The starting design is an 82-residue helical minibinder that lays its third helix along a Bacillus leucine-binding protein domain-containing protein.

Target sequence: MVIDNNEPNFYELLILPEQDKNLPSFRLGLSGNKGFHTYELCFGSLLAIHDWIKDNPSHKIELFWEDDSISGINDNSAAERLVNKGVQAVIGHLSSTEALRAAPIYNVNNILYLAPASTELSLTEKEYNNVLRICGKDNYLAEKVVDFILNFNCTNKYVSIIWEDIIHGRSLSNQVEKYLSKKKSCTILKQKWDVQINFNDLNIKRSNIIFFAGIYQSALEFLRKLKEVDYRGIIILGDDCFIDEFAKELKNNNENLYVVSTGRNNNHSYYDTFSKNYKNISGTQVGAYSITSYVATSLLLSTLPILQRKGIKECINSICSLLRTECTLLGNIQLDDRGDLENFPWDVYQIKSSEFIPVTLKEGSF

Starting binder: GKLERAVEELEELLRELKATDDNSQEKKDTIRDAEEVIRMGKDEVKHGGNPFVPVKLLFNILRIQLFLDRYRVRKRREEAEQ

Predicted complex (target, then binder):
């Protein structure tokens, strides 16, 4: 992809608040694609930096952005371009594909990588010692989906898993199938998503539950095709579909449409203040990756002196120590020895009247 | 500068959005939000000091671009069915 030099480079507009020139510099990278979830990264991270600067910061932040959907000169990836800019830590990549591509590059270059939105399991299975996943994983997302499916009061569950052939769709659908197959009450049909799919030929109405594993753009077409065949069963979507503009596009009072995500079912004492501040700066409600980006950025910023003086290992140890004593907006989270969160607050939301309404999973809530 | 160009791009997209024959609440909300951010952007060009205004401009540019893309697909489908 080639950027038109006569158009504004919108990512250069990620401007920081005024900072004390006398502080030592820290070079921070952010990376994502052109999509709604990238603005959750941007607003969450900028809010964390803004809050930190007001609270006697140890450093001045130099912020660098790279679009991970485009190649640079000599076919360099976004990760390579950030390395060439001398970044010391990176928060980013929204897609599992780009996170998996980036992680080895950051590892070889001794760059601390905090992943706020990449849920694919293998990100932390390569024994990289520089990766912290400050979000949930597809296996626990899939467990939440399956628990939700099992709470419906029907004798036989005929579940279709429709999956988009991308790393995220394959990963999530495989995990959902794995957990569902352990349950004797479920009949499973797994079908790859294709824009030419014919739901009449597949007898999709036999399924009383459909889980779609894919990105929100594909989910729009998927739902349009289901409407064409007058599908009336339960539809469950993944975390990529937790976007207000997605919900507004649907416009219907859909009592059967659900999304598994995070961000708006939160009982932390600071959440109401955070949500108000977030809306004030962004003009939007808290999204799926707003809080993960804010928490990841805040943890990094609080440990900058340790990172620069003692390196990545001691910085990670300090973050783990902070998490043992501090309740974050993500709750009482802990990092395991792979750099993954042991607890992550996945929730179910129903799409009603173009809004996401939290669903309680207590007895008979569905 | 780049901030002025972002404001100008949002203004152009807003004019294009207003010209659509879509009557949805999404369109009305999008227009209202874009008009507010344009006011903030013009003030930011003149005075500076609000680091969130540029990202608000970028978000609203994306929002209108995606609305228009969906609108154009719908119109092409309607024309092909005639």
């Amino acid at each position: 992809m080639v950027i038109d030099n006569n158009e504004p480079n919108f990512y250069e507009l990620l401007i920081l608040p005024e900072q004390d020139k006398n502080l030592p510099s820290f070079r921070l990278g952010l990376s994502g694609n052109k999509g709604f979830h990238t603005y959750e990264l941007c607003f969450g991270s900028l809010l964390a930096i803004h809050d930190w600067i007001k609270d006697n910061p140890s450093h001045k932040i130099e912020l660098f952005w790279e679009d991970d959907s485009i190649s640079g000169i000599n076919d360099n990836s976004a990760a390579e371009r950030l390395v060439n800019k001398g970044v010391q830590a990176v928060i980013g990549h929204l897609s599992s594909t780009e996170a998996l591509r980036a992680a080895p590059i950051y590892n070889v270059n001794n760059i601390l990588y905090l992943a706020p939105a990449s849920t694919e399991l293998s990100l932390t299975e390569k024994e990289y010692n520089n990766v912290l996943r400050i979000c949930g994983k597809d296996n626990y997302l899939a467990e939440k989906v399956v628990d939700f499916i099992l709470n419906f009061n029907c004798t036989n569950k005929y579940v279709s898993i429709i999956w988009e052939d991308i790393i995220h769709g394959r990963s999530l659908s495989n995990q959902v199938e794995k957990y569902l197959s352990k349950k004797k009450s479920c009949t499973i049909l797994k079908q790859k998503w294709d824009v030419q799919i014919n739901f009449n030929d597949l007898n999709i109405k036999r399924s009383n539950i459909i889980f779609f594993a894919g990105i929100y753009q594909s989910a729009l077409e998927f739902l349009r095709k289901l409407k064409e065949v007058d599908y009336r069963g339960i539809i469950i979507l993944g975390d990529d579909c937790f976007i207000d503009e997605f919900a507004k596009e649907l416009k219907n009072n859909n009592e059967n449409l659900y999304v598994v995500s995070t961000g708006r079912n939160n009982n932390h004492s600071y959440y109401d203040t955070f949500s108000k501040n977030y809306k004030n700066i962004s003009g939007t409600q808290v999204g799926a990756y707003s809080i993960t980006s804010y928490v990841a950025t805040s943890l990094l910023l609080s440990t900058l002196p340790i990172l620069q003086r003692k390196g990545i290992k001691e910085c990670i140890n300090s973050i783990c120590s902070l998490l043992r004593t501090e309740c974050t907006l993500l709750g009482n989270i802990q990092l395991d020895d792979r750099g993954d969160l042991e607890n992550f607050p996945w929730d179910v939301y129903q799409i009603k009247s173009s809004e996401f309404i939290p669903v309680t999973l207590k007895e008979g809530s569905f | 500068g780049k901030l002025e160009r972002a404001v100008e791009e949002l203004e152009e997209l807003l004019r294009e959005l207003k010209a659509t024959d879509d009557n949805s609440q999404e369109k009305k909300d999008t227009i209202r939000d874009a008009e507010e951010v344009i006011r903030m952007g013009k003030d930011e060009v003149k005075h500076g000091g609000n680091p969130f205004v540029p990202v608000k401009l970028l978000f609203n540019i994306l929002r209108i671009q995606l609305f228009l893309d969906r609108y154009r697909v719908r119109k092409r489908r309607e024309e092909a069915e005639q």

Binder residues F52, V55, L58, F59, L62 and L66 form a hydrophobic stripe against a target surface that includes F36, Y39, F43 and L46. Further along the helix, binder R63, R70 and R77 pair with target E245, E249 and E221. All structures and binding effects here are computed, and none has been measured. Each candidate is built on the best design so far, the reference, and compared with it.

K56S/R63P ranks far lower than the starting design. Binder K56 lies against target F43, I281 and S282 and hydrogen-bonds to the backbone of N280, while binder R63 touches target F36 as well as E245. Serine probably lacks the reach and proline may distort the helix, but the model cannot place this candidate reliably.

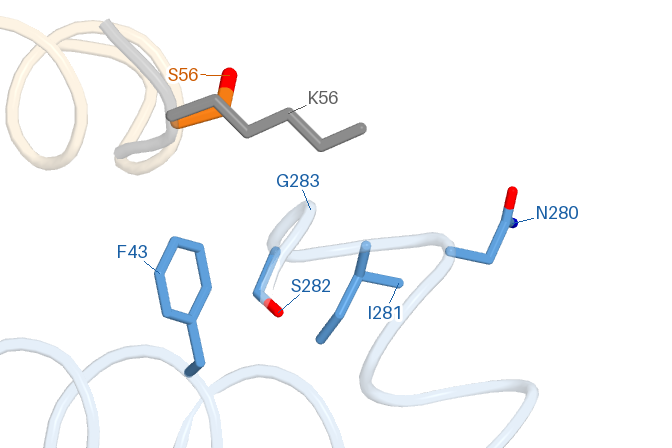
K56S laid onto the earlier pose, with the old side chain gray, the new one orange, and target residues including F43, N280 and I281 blue. In every panel, a dashed line is a polar contact in that particular model; a bond that most other predictions lack is treated as absent in the text.

E9R leaves predicted affinity about the same. The glutamate, on the binder's first helix, only grazes target E7 and P8. Arginine makes a salt bridge to E7 and rests on P8, and binder Q65 gains a hydrogen bond to E7. Such peripheral polar contacts may do little more than replace water, and the substitution is not kept.

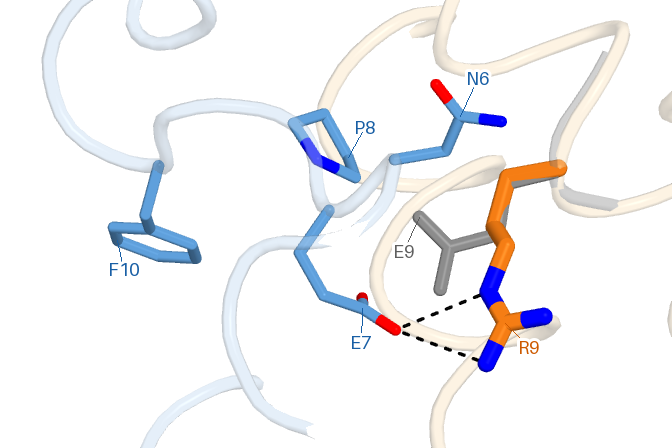
E9R with target N6, E7, P8 and F10.

K56I/R70Y comes out far behind in the prediction, with no dependable binding geometry. Isoleucine cannot offer lysine's side-chain hydrogen bond to target N280, and tyrosine lacks the charge that pairs binder R70 with target E249. Either loss could be responsible.

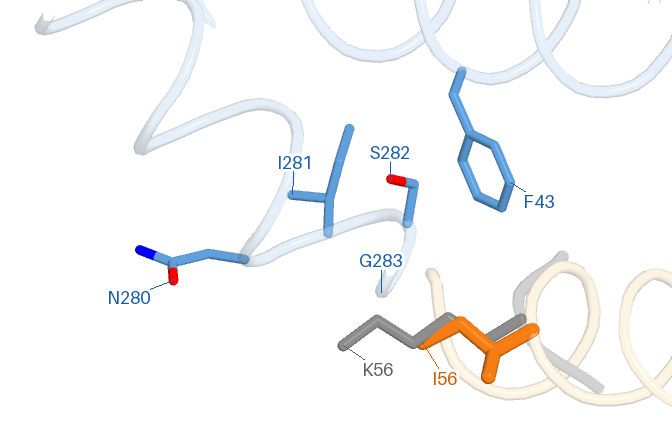
K56I beside target F43 and the stretch from N280 to G283.

With L58V/L62E, predicted affinity falls steeply. In the reference, binder L58 touches target F10, L13 and Y39, and binder L62 covers target G35, F36 and Y39. The candidate's placement is uncertain, but burying a carboxylate against those rings would plausibly be costly. Valine's share cannot be separated out.

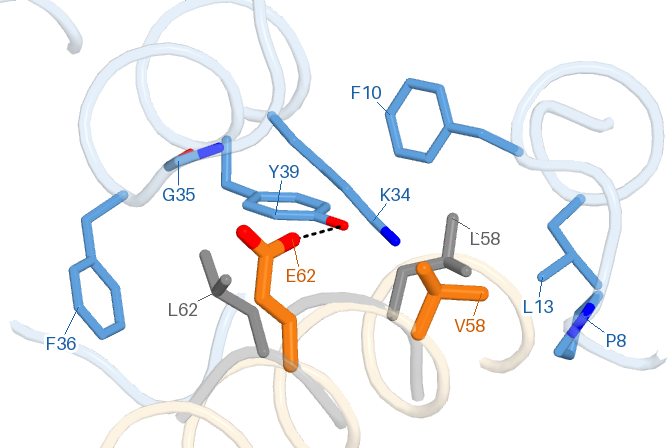
L58V/L62E among target F10, L13, G35, F36 and Y39.

K2Y/F59I is much less likely to bind, by the model, which finds no convincing way to seat it. Tyrosine gives up binder K2's salt bridge to target E12. Isoleucine replaces the ring that binder F59 sets against target F36, Y39 and T284, and a shorter, branched side chain may fit that aromatic patch poorly.

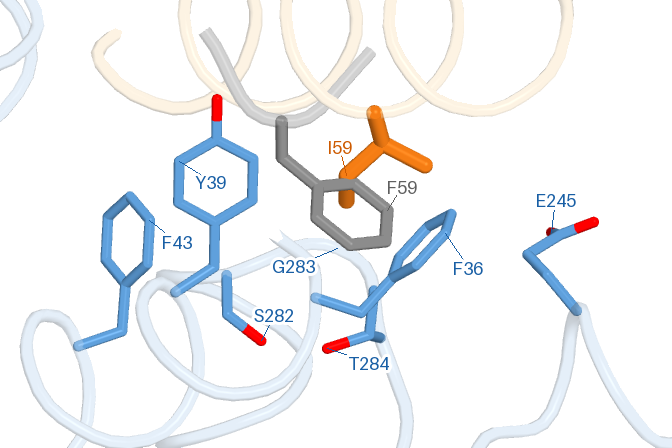
F59I with target F36, Y39, F43 and T284.

K56N/F59K also ranks far lower, and its position on the target is unresolved. Asparagine can donate a hydrogen bond but may be too short to reach target N280. Meanwhile, lysine brings a charge to where phenylalanine met target F36 and Y39, so both neighboring sites may suffer.

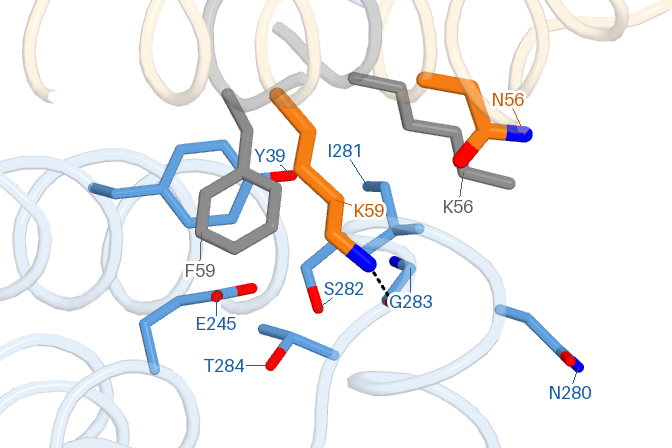
K56N/F59K near target Y39, E245, N280 and T284.

Predicted affinity drops sharply for F59W/R77Q. Tryptophan is still aromatic, but could be too bulky for the space by target F36, Y39 and T284. Glutamine removes the charge behind binder R77's salt bridge to target E221. Without a trustworthy modelled complex, both explanations stay open.

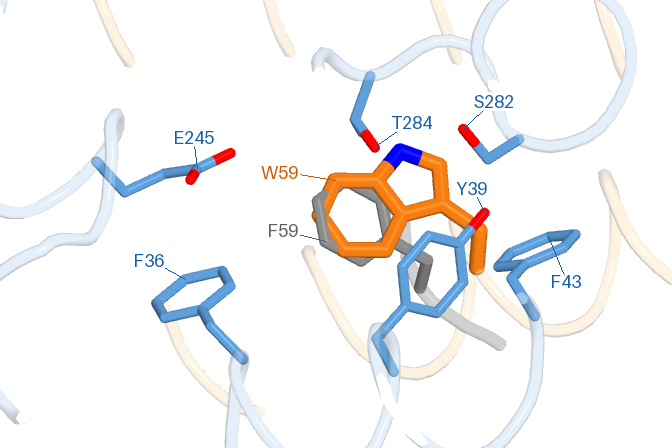
F59W alongside target F36, Y39, F43 and T284.

K56L/F59M lands far behind the reference in the prediction and has no well-defined pose. Both new side chains are hydrophobic, yet leucine forfeits the hydrogen bond to target N280, and methionine offers no ring to target F36 and Y39. Greasiness alone seems insufficient for this pair of positions.

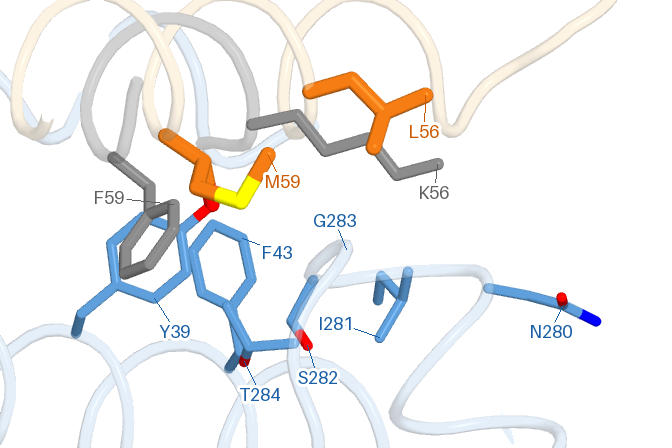
K56L/F59M with target Y39, F43, N280 and T284.

The model rates A6I/R63Q far less likely to bind, so the starting design remains the reference. Binder A6 just brushes target P8 and L13, where isoleucine might crowd, and glutamine cannot reproduce binder R63's ion pair with target E245. The predicted complex is too uncertain to tell these apart.

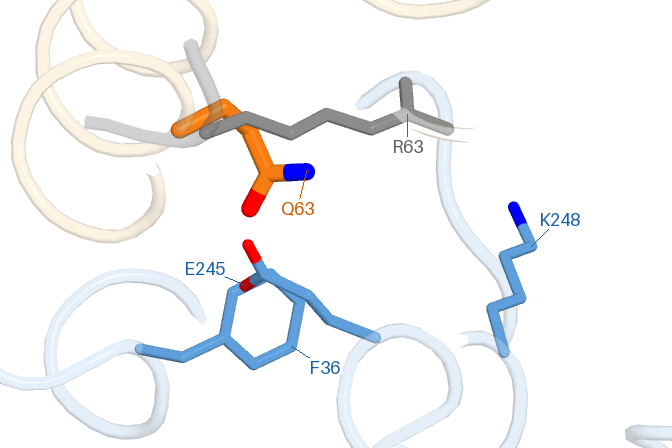
R63Q beside target F36, E245 and K248.

K56R/Y71W ranks far higher and becomes the reference. Arginine keeps lysine's contacts with target F43, I281, S282 and the N280 backbone, while neither tyrosine nor tryptophan at binder position 71 touches the target consistently. Elsewhere, binder R74 comes near target K251, a like charge, so the contacts do not explain the gain. Arginine's flat guanidinium may fit the same site better, or tryptophan may steady the binder, but neither can be credited alone.

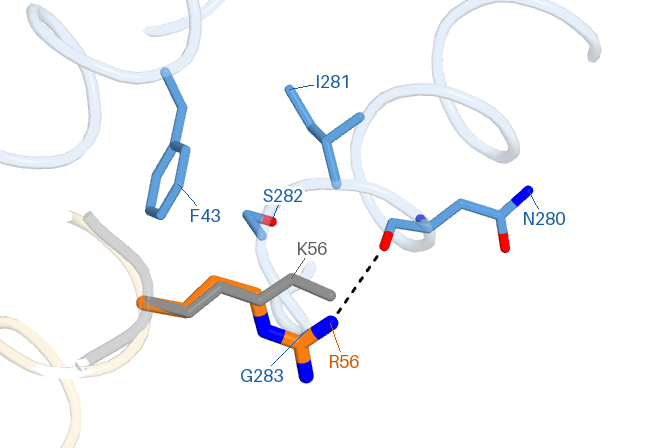
K56R with target F43, N280, I281 and S282.

With V55L, predicted affinity rises, and the substitution is carried forward. In the reference, valine touches target Y39 and F43. Leucine keeps both and extends to target F10, L14 and C42, while binder F52 also settles against F43. As a lone substitution it earns the credit, most likely because the longer side chain fills a hydrophobic recess that valine leaves partly empty.

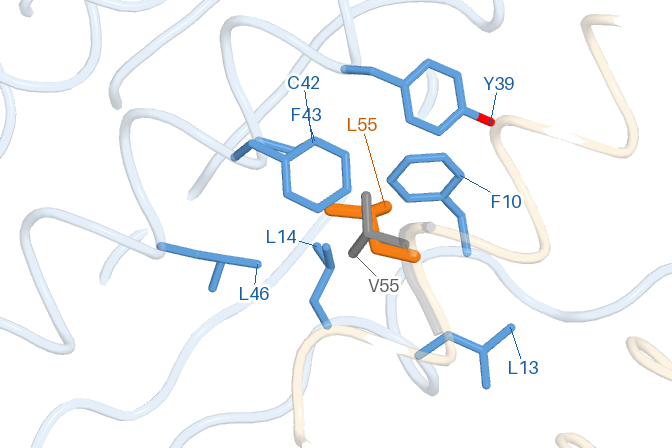
V55L among target F10, L14, Y39, C42 and F43.

F59A/R77K comes out far behind this reference in the prediction. Alanine retains contact with target Y39 but loses F36 and T284. Lysine, although still positive, holds neither binder R77's salt bridge to target E221 nor its contact with target R224. The interface thins in the middle and at one end, and either could explain the drop.

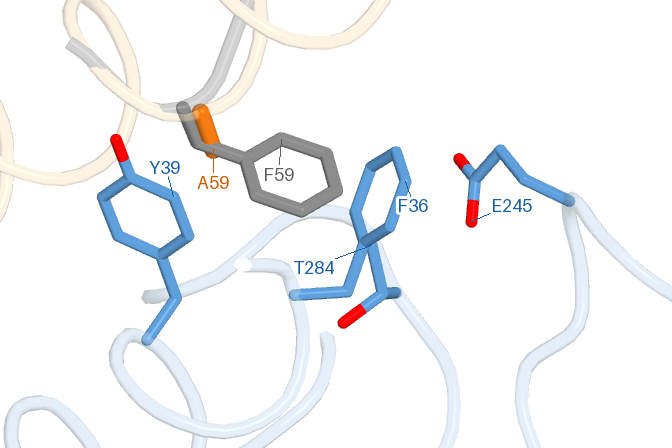
F59A with target F36, Y39, E245 and T284.

F52I/R56H is much less likely to bind, according to the model, and cannot be positioned with confidence. Binder F52 nestles among target F43, L46, H50 and I281, and binder R56 shares F43 and I281. Shortening both probably loosens this corner, and histidine may miss the target N280 backbone.

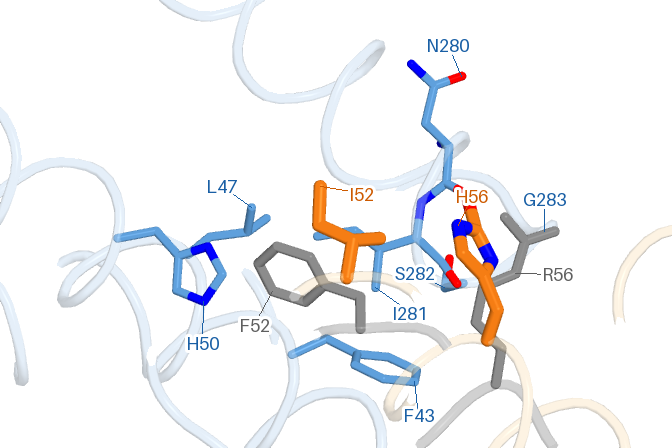
F52I/R56H near target F43, H50, N280 and I281.

E26L/L58A comes out ahead in the prediction and takes over as the reference. Binder E26, on the second helix, touches target K248 but sits close to the like-charged E249. Leucine lies against both, and binder D29 gains a salt bridge to K248. Alanine at binder position 58 still touches target Y39, but gives up P8, F10, L13 and a backbone hydrogen bond to Y39. Relief of charge repulsion may outweigh that lost packing, although neither substitution is tested alone.

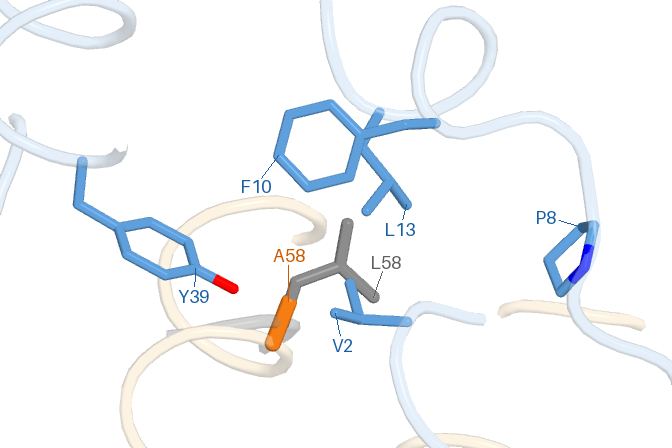
L58A with target P8, F10, L13 and Y39.

A6S ranks about level with the reference and is not adopted. Neither alanine nor serine makes a lasting contact with the target here. A salt bridge appears between binder R74 and target E249, without an evident predicted benefit.

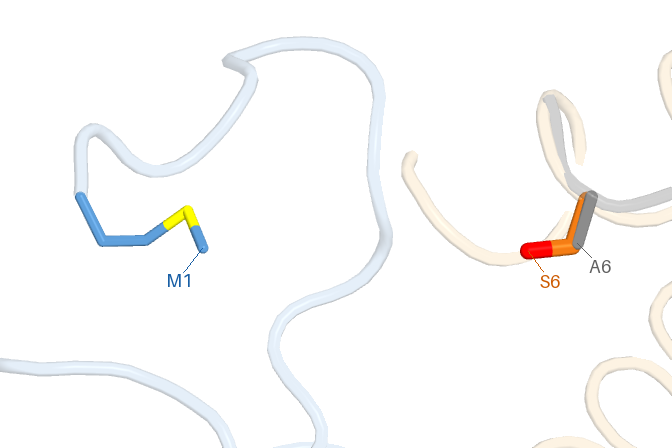
A6S with target M1.

The best design overall is therefore E26L/V55L/K56R/L58A/Y71W, which ranks far higher than the start and has a confidently modelled interface.

Final binder: GKLERAVEELEELLRELKATDDNSQLKKDTIRDAEEVIRMGKDEVKHGGNPFVPLRLAFNILRIQLFLDRWRVRKRREEAEQ

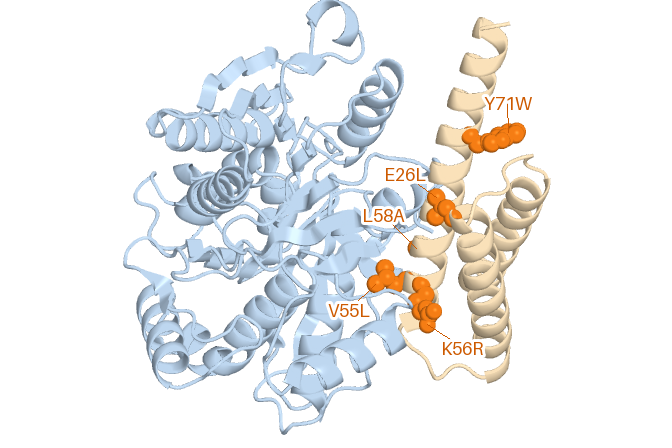
The whole final complex, with the target pale blue, the binder pale orange, and side chains that differ from the start as orange spheres.

Against this target, the predictions favor a helix with a closely fitted hydrophobic face. The clearest preference is leucine over valine at binder position 55, reaching toward target F10, L14 and C42. Around it, the best design keeps binder F52 against target F43 and L46, and binder F59 and L62 against target F36 and Y39. Every candidate that replaces F59 ranks far lower, though always with a second substitution. With the same caveat, binder position 56 seems to need a long, positive hydrogen-bond donor for the target N280 backbone, with arginine in the best design. Position 58 can be as small as alanine, at least alongside L26.

Beside that core, the predictions favor keeping binder R63, R70 and R77 opposite target E245, E249 and E221, with an uncharged residue at binder position 26. They argue against charges at binder positions 59 and 62, proline within the binding helix, and shorter side chains at 52 and 56, while extra polar contacts from the first helix bring no clear predicted gain.